# Tuning a helical minibinder against a MazEF toxin

The target is the toxin of a MazEF toxin-antitoxin module from Micromonosporaceae, an endonuclease that degrades mRNA.

Target sequence: MMTSSPVVQGGIYWVTDTDISLPPNHDRKTHPRRPVVVLTGPDTNSHAGWRFVLVAPISSESTRKTVYCVKLSAGEGNVASKCWVRVPAVQPLMKDQLTDMIGILPAQRLEEIQARLWQYLGLVDLDEPTQ

Starting minibinder, 94 residues: QSEREELLRVHSLILVLQMEQVEAAARAPPGETEEERRERERDVAHLRRNYDAAYRLFIEQLREEQPGKSEEEIVALLQAAYAEAVDSRRARRQ

The predicted pose of the binder on its target:
């Protein structure tokens, strides 16, 4: 059964933890579910013929973060505690793998995550010239 | 329409990066113990499965958008997008 409800850009959703890759997978703490943030835009998210979205997983584990990870404080997007958006682990998921919504990130935080994604993909430089 | 073209380009870049992660994990470090090798091989298997799942979803999406194309034509479209993503990534990193 297909849902017609559009996925929200910047929305944070639960997914089954085994549906997501978060390296190192062999050493990952097991959870029944994991939060992810949706990065794809509303046109794609609402398109009935496009079955997947791009997500970045969220983790409380600080030892695997990189310069591209974005720290969230408790309460941002309704997350329960300090955590990191793991931009380098961006991956597609089918829209129907997203379950309950946790919250929605403010636009400024979503823009920060998108900028880090662009830098990680090599579409813009991290080392922008300083004035 | 153009947003979907941008999404396809971004997904192709993600496939390239996922394959780079598979390849990096597949390289054995010097002095690796047998236990470390088994752990690395499990990580490679997980990374490979994620790549394969993403690839399959991308193929399915192209098939639905291009219903008049054969399987070979769909694969060729993905290969072209992937090759363009590789070139774009290298040009950006120069």
């Amino acid at each position: 059964m297909m849902t017609s409800s559009p996925v929200v850009q910047g929305g944070i959703y639960w997914v089954t933890d085994t549906d997501i890759s978060l390296p190192p997978n062999h050493d990952r703490k097991t959870h029944p579910r994991r939060p992810v943030v949706v990065l794809t835009g509303p046109d794609t998210n609402s398109h009935a013929g496009w079955r997947f979205v791009l997500v970045a997983p969220i983790s409380s584990e600080s030892t695997r973060k990189t310069v591209y990870c974005v720290k969230l404080s408790a309460g941002e997007g309704n997350v329960a505690s300090k955590c990191w958006v793991r931009v380098p682990a961006v991956q597609p998921l089918m829209k129907d793998q997203l379950t309950d919504m946790i919250g929605i990130l403010p636009a400024q935080r979503l823009e920060e995550i998108q900028a880090r994604l662009w830098q990680y993909l090599g579409l813009v430089d991290l080392d922008e010239p300083t004035q | 329409q153009s947003e979907r073209e941008e999404l396809l380009r971004v997904h192709s870049l993600i496939l390239v990066l996922q394959m780079e992660q598979v390849e990096a994990a597949a390289r054995a470090p010097p002095g690796e113990t047998e236990e470390e090798r088994r752990e690395r091989e499990r990580d490679v298997a997980h990374l490979r499965r994620n790549y394969d799942a993403a690839y399959r979803l991308f193929i399915e999406q192209l098939r639905e958008e291009q219903p008049g194309k054969s399987e070979e034509e769909i694969v060729a479209l993905l290969q072209a997008a992937y090759a363009e993503a590789v070139d774009s990534r290298r040009a950006r990193r120069q």

The target site includes hydrophobic strand residues (F52, L54, P92, L93, M94), helical residues (W118, Y120, L121), and loops spanning I20 to H26 and G49 to R51.

Each step mutates the current lead, the best binder so far. All structures and outcomes here are a model's predictions, and none comes from an experiment. Residues belong to the binder unless marked as the target's.

## Step 1: L17→N/Q18→M

L17→N/Q18→M, in helix 1, is a predicted loss. Neither this variant nor the starting design can be placed reliably on the target, so contacts cannot explain the difference.

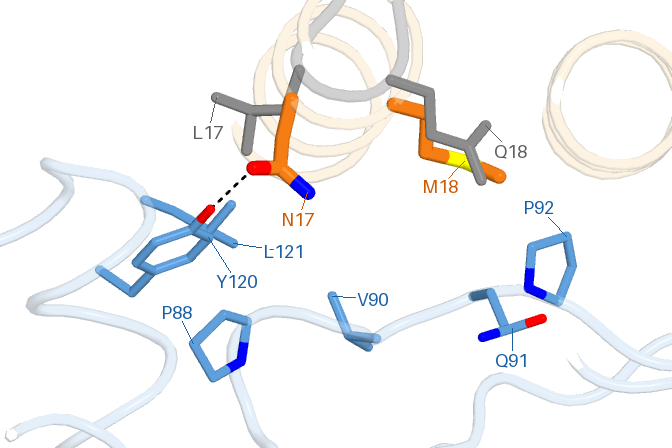
L17→N/Q18→M near target V90, Q91, Y120 and L121, with old side chains gray, new ones orange and target residues blue. Each close-up shows one of several predicted models, with close polar atoms joined by dashes; a bond that most other predictions lack is treated as absent in the text.

## Step 2: D43→L/R89→Y

D43→L/R89→Y, in helices 2 and 3, is inferior by the score. Two charges give way to greasier side chains, but the binder's placement remains too uncertain to interpret. The starting design stays.

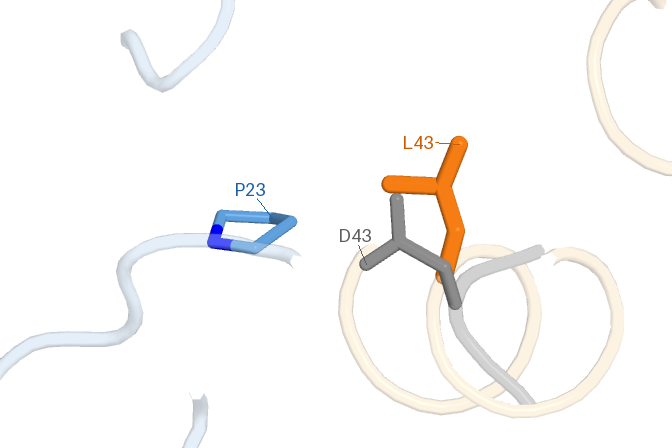
D43→L near target P23, with the old binder laid onto the new pose.

## Step 3: H46→D/L57→I

H46→D/L57→I, in helix 2, brings a large predicted gain and becomes the current lead. The binder now has a well-defined position. D46 hydrogen-bonds to target N25, while I57 rests against target F52, P92, L93 and M94.

A carboxylate suits the polar loop, and a branched hydrocarbon suits the hydrophobic strands. They may anchor the helix at two points, though neither can be credited alone.

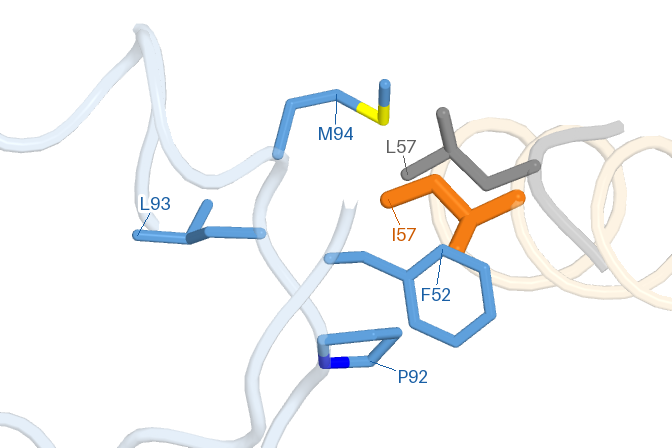
L57→I with target F52, P92, L93 and M94.

## Step 4: Q18→F

Q18→F is predicted to destabilize the complex greatly. Q18, in helix 1, only grazes target V90 and Q91, yet with phenylalanine there the binder loses its defined position. The spot may lack room for a rigid ring, or may need a polar group.

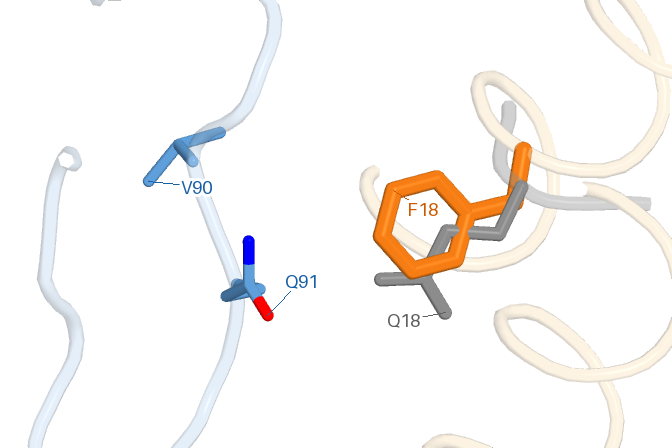
Q18→F beside target V90 and Q91.

## Step 5: L7→Y/D46→S

L7→Y/D46→S leaves the prediction about level and is not kept. In helix 1, Y7 touches target T40, W50 and L54, just as leucine does. S46 preserves the hydrogen bond to target N25, suggesting that this contact needs no charge.

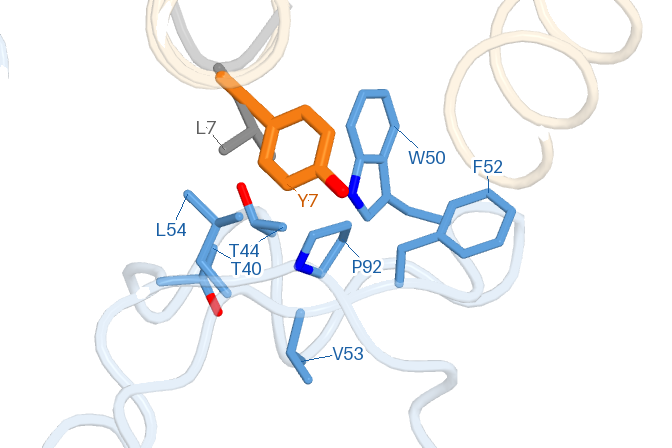
L7→Y among target T40, T44, W50, F52 and L54.

## Step 6: E64→V

The predicted effect of E64→V is positive, and it joins the current lead. This helix 2 position trades a salt bridge with target R51 for packing against the same residue. Exposed salt bridges often contribute little because water competes for both charges, so valine may do better by resting on arginine's hydrocarbon stem.

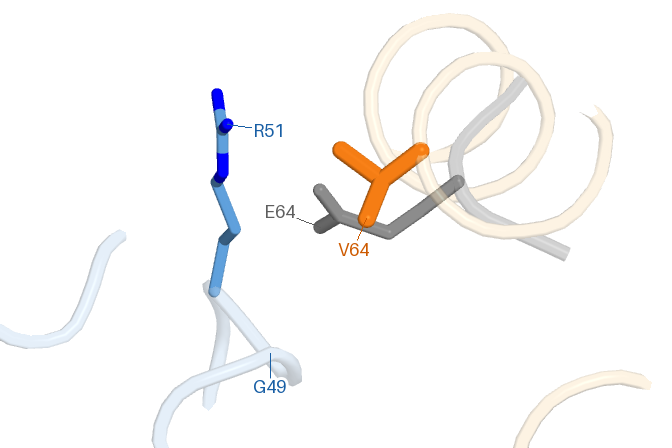
E64→V beside target G49 and R51.

## Step 7: R9→M/N50→L

R9→M/N50→L is a predicted loss. R9, in helix 1, has no consistent partner, whereas M9 reaches target L123. In helix 2, L50 keeps asparagine's contact with target S21 and adds target P23 and Q91. V64 does lose its contact with target R51, but the added packing leaves the decline hard to explain.

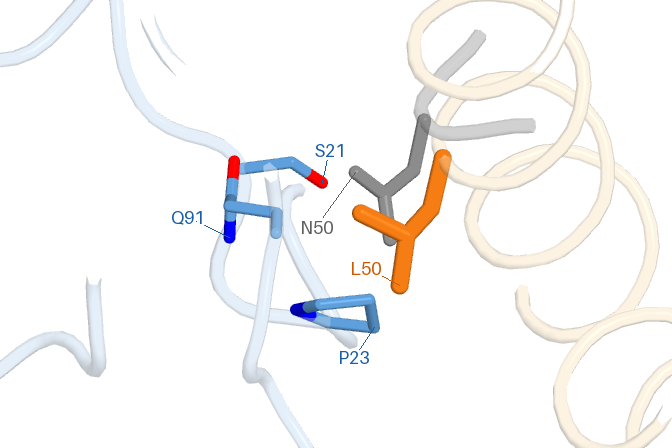
N50→L with target S21, P23 and Q91.

## Step 8: L17→W/R92→Q

L17→W/R92→Q is far inferior by the score. In the current lead, L17 lies against target Y120 and L121. R92, in helix 3, hydrogen-bonds to the backbone of target G122 and forms a salt bridge with target D125. The variant has no reliable placement, which could reflect tryptophan's bulk, the lost charge or both.

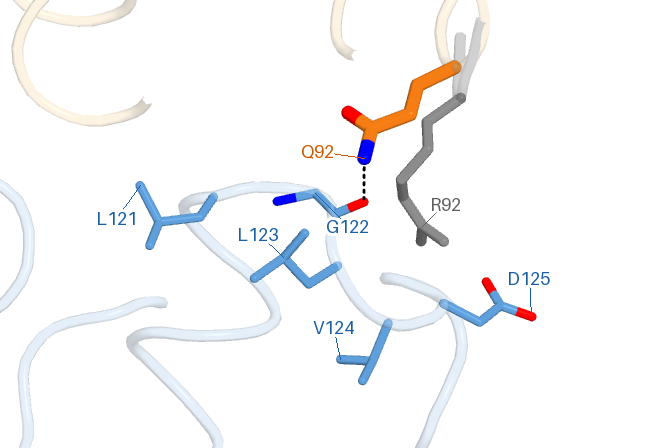
R92→Q near the target stretch from L121 to D125.

## Step 9: H11→L/A53→R

H11→L/A53→R is predicted to stabilize the complex, and both mutations carry forward. In helix 1, L11 meets the same target residues as histidine, F52 and P92, and may better match their nonpolar surfaces. In helix 2, R53 brushes target T18, D19 and I20, where alanine makes no lasting contact. Either change could supply the gain.

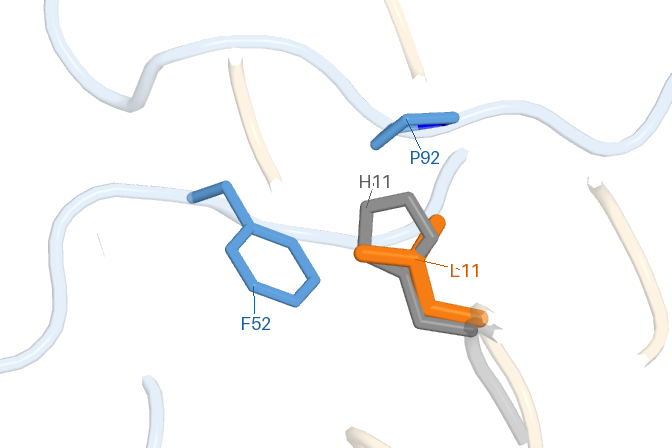
H11→L with target F52 and P92.

## Step 10: L17→F/N50→H

L17→F/N50→H has a strongly negative predicted effect. F17 still touches target Y120 and L121, while H50 adds a hydrogen bond to target S21 and packing with target P23 and Q91.

Along helix 2, however, E39, I57 and V64 lose target H26, L93 and G49, respectively. The rings may shift the binder enough to spoil its fit elsewhere.

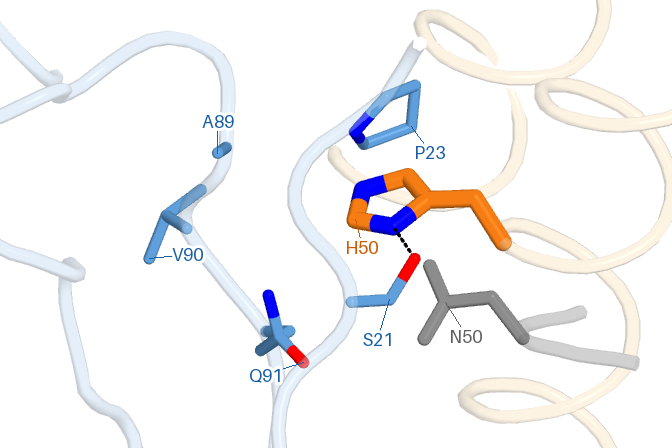
N50→H near target S21, P23 and Q91.

## Step 11: L11→F/R92→I

L11→F/R92→I produces a large predicted loss. F11 retains target F52 and P92, though it needs more room. I92 still touches target G122 but lacks arginine's hydrogen bonds to the backbone of target G122 and L123, which a hydrocarbon side chain cannot make. Crowding and lost bonds are both plausible causes.

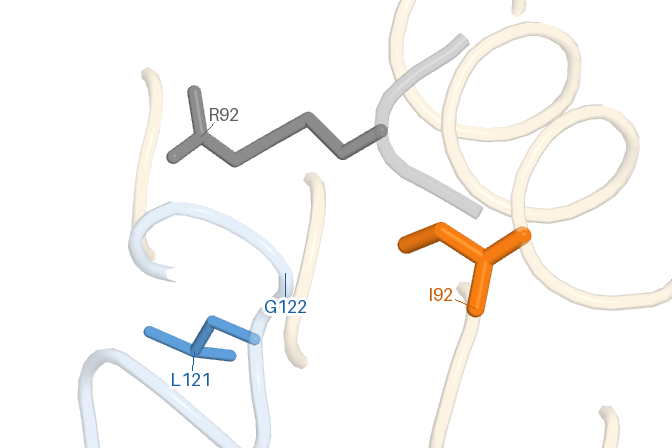
R92→I near target L121 and G122, with the old binder overlaid on the new pose.

## Step 12: R4→Q/D43→L

R4→Q/D43→L is predicted to be roughly neutral, so the current lead stands. In helix 1, Q4 keeps target W50 but loses target H47. L43 exchanges hydrogen bonds to target N25 and H26 for contact with target P24. New interactions may compensate: E39 hydrogen-bonds to target H26, and R92 pairs with target D125.

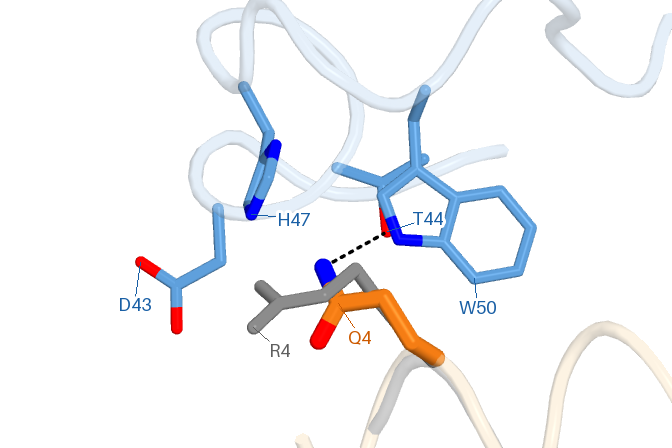
R4→Q with target D43, T44, H47 and W50.

## Step 13: L7→M/I14→F

L7→M/I14→F, in helix 1, is predicted to destabilize the complex sharply. M7 loses leucine's contacts with target T44 and F52. I14 touches target L54 and V90, whereas F14 lies along target V90, Q91 and P92. I57 also loses target L93, so the pair probably disturbs the central hydrophobic fit.

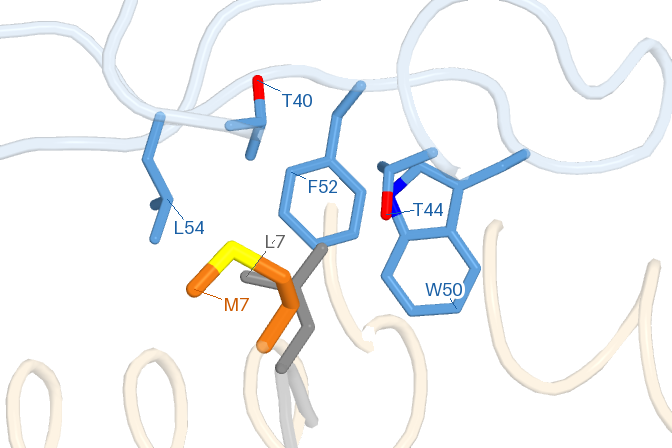
L7→M among target T40, T44, W50, F52 and L54.

## Step 14: I14→Y/Q61→Y

By the score, I14→Y/Q61→Y is far inferior. Y14 gains a hydrogen bond to the backbone of target V90 but, like F14, leaves target L54. In helix 2, Y61 keeps only target W50, giving up target F52 and glutamine's hydrogen bonds to the backbone of target G49 and R51. A slim amide may fit that loop better than a ring, although the two mutations' effects cannot be separated.

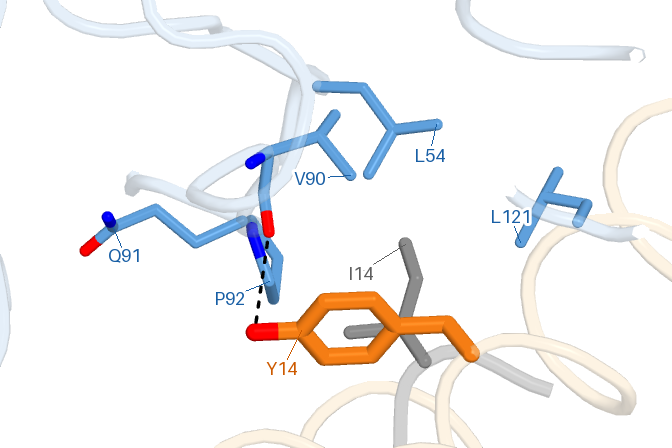
I14→Y near target L54, V90, Q91 and P92.

## Step 15: L7→Y/N50→M

L7→Y/N50→M is superior by the score and becomes the current lead. Y7 gives up target W50 and F52, keeps target T40, T44 and L54, and hydrogen-bonds to the backbone of target G41. M50 extends beyond target S21 to target P23 and Q91, while R53 gains a hydrogen bond to target S21.

Y7 belongs to a neutral pair in step 5, and L50 reaches the same partners as M50 in step 7's losing pair. Methionine's flexibility may matter, or the benefit may depend on the combination.

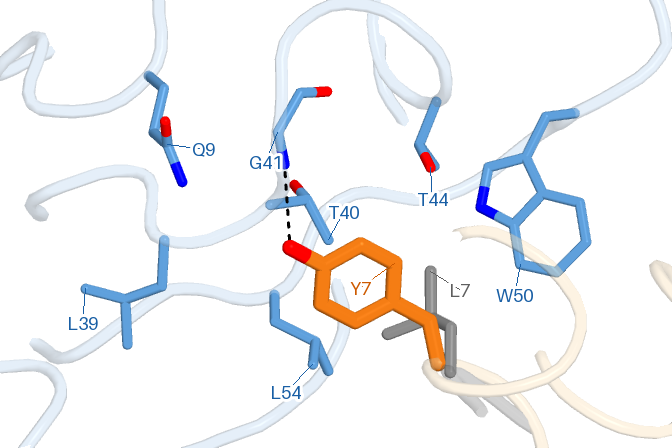
L7→Y with target T40, G41, T44, W50 and L54.

## Step 16: P30→E/Q66→Y

P30→E/Q66→Y makes essentially no predicted difference and is set aside. Both positions lie in loops with no sustained target contact before or after, which likely explains the result.

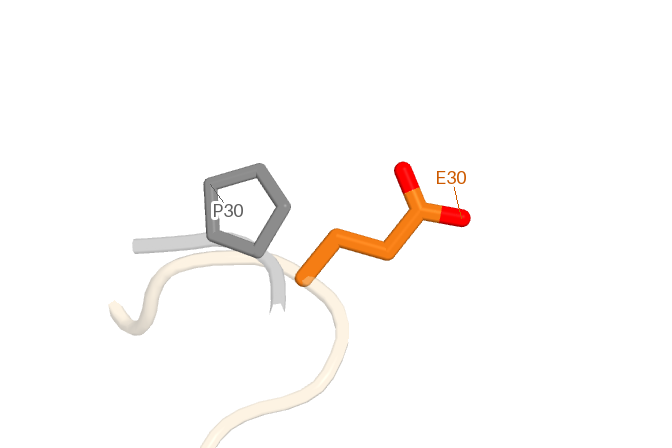
P30→E, with no target residue close enough to draw.

## What this target wants from a binder

The best design comes from step 15 and carries L7→Y/H11→L/H46→D/N50→M/A53→R/L57→I/E64→V. It is a large predicted gain over the start, with a confidently modelled interface.

Final sequence: QSEREEYLRVLSLILVLQMEQVEAAARAPPGETEEERRERERDVADLRRMYDRAYRIFIEQLRVEQPGKSEEEIVALLQAAYAEAVDSRRARRQ

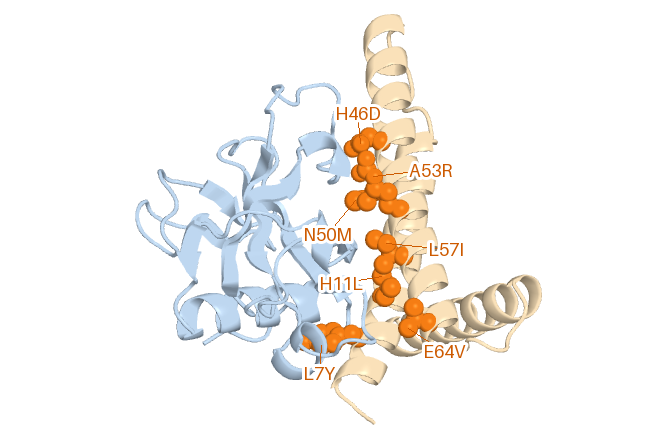
The final complex, with the target pale blue, the binder pale orange and side chains that differ from the start as orange spheres.

The predictions favor an aliphatic center. L11 and I57 cover target F52 and P92, V10 and I14 meet target L54, and L17 rests on target Y120 and L121. On the flanks, they favor tyrosine at 7 together with flexible methionine at 50, and valine at 64 against target R51.

Around that center, the favored side chains are hydrogen bonders. D43, D46 and R53 line the target stretch from T18 to N25, while E3 and R4 engage target T44 and H47. Q18 and Q61 bond to the target's backbone.

The predictions argue against phenylalanine at 18 most directly. Evidence from paired mutations also counts against phenylalanine at 11, aromatic rings at 14, 17 and 61, and replacing R92. On this target, a bigger side chain's extra contacts seem to help only if the rest of the interface keeps its fit.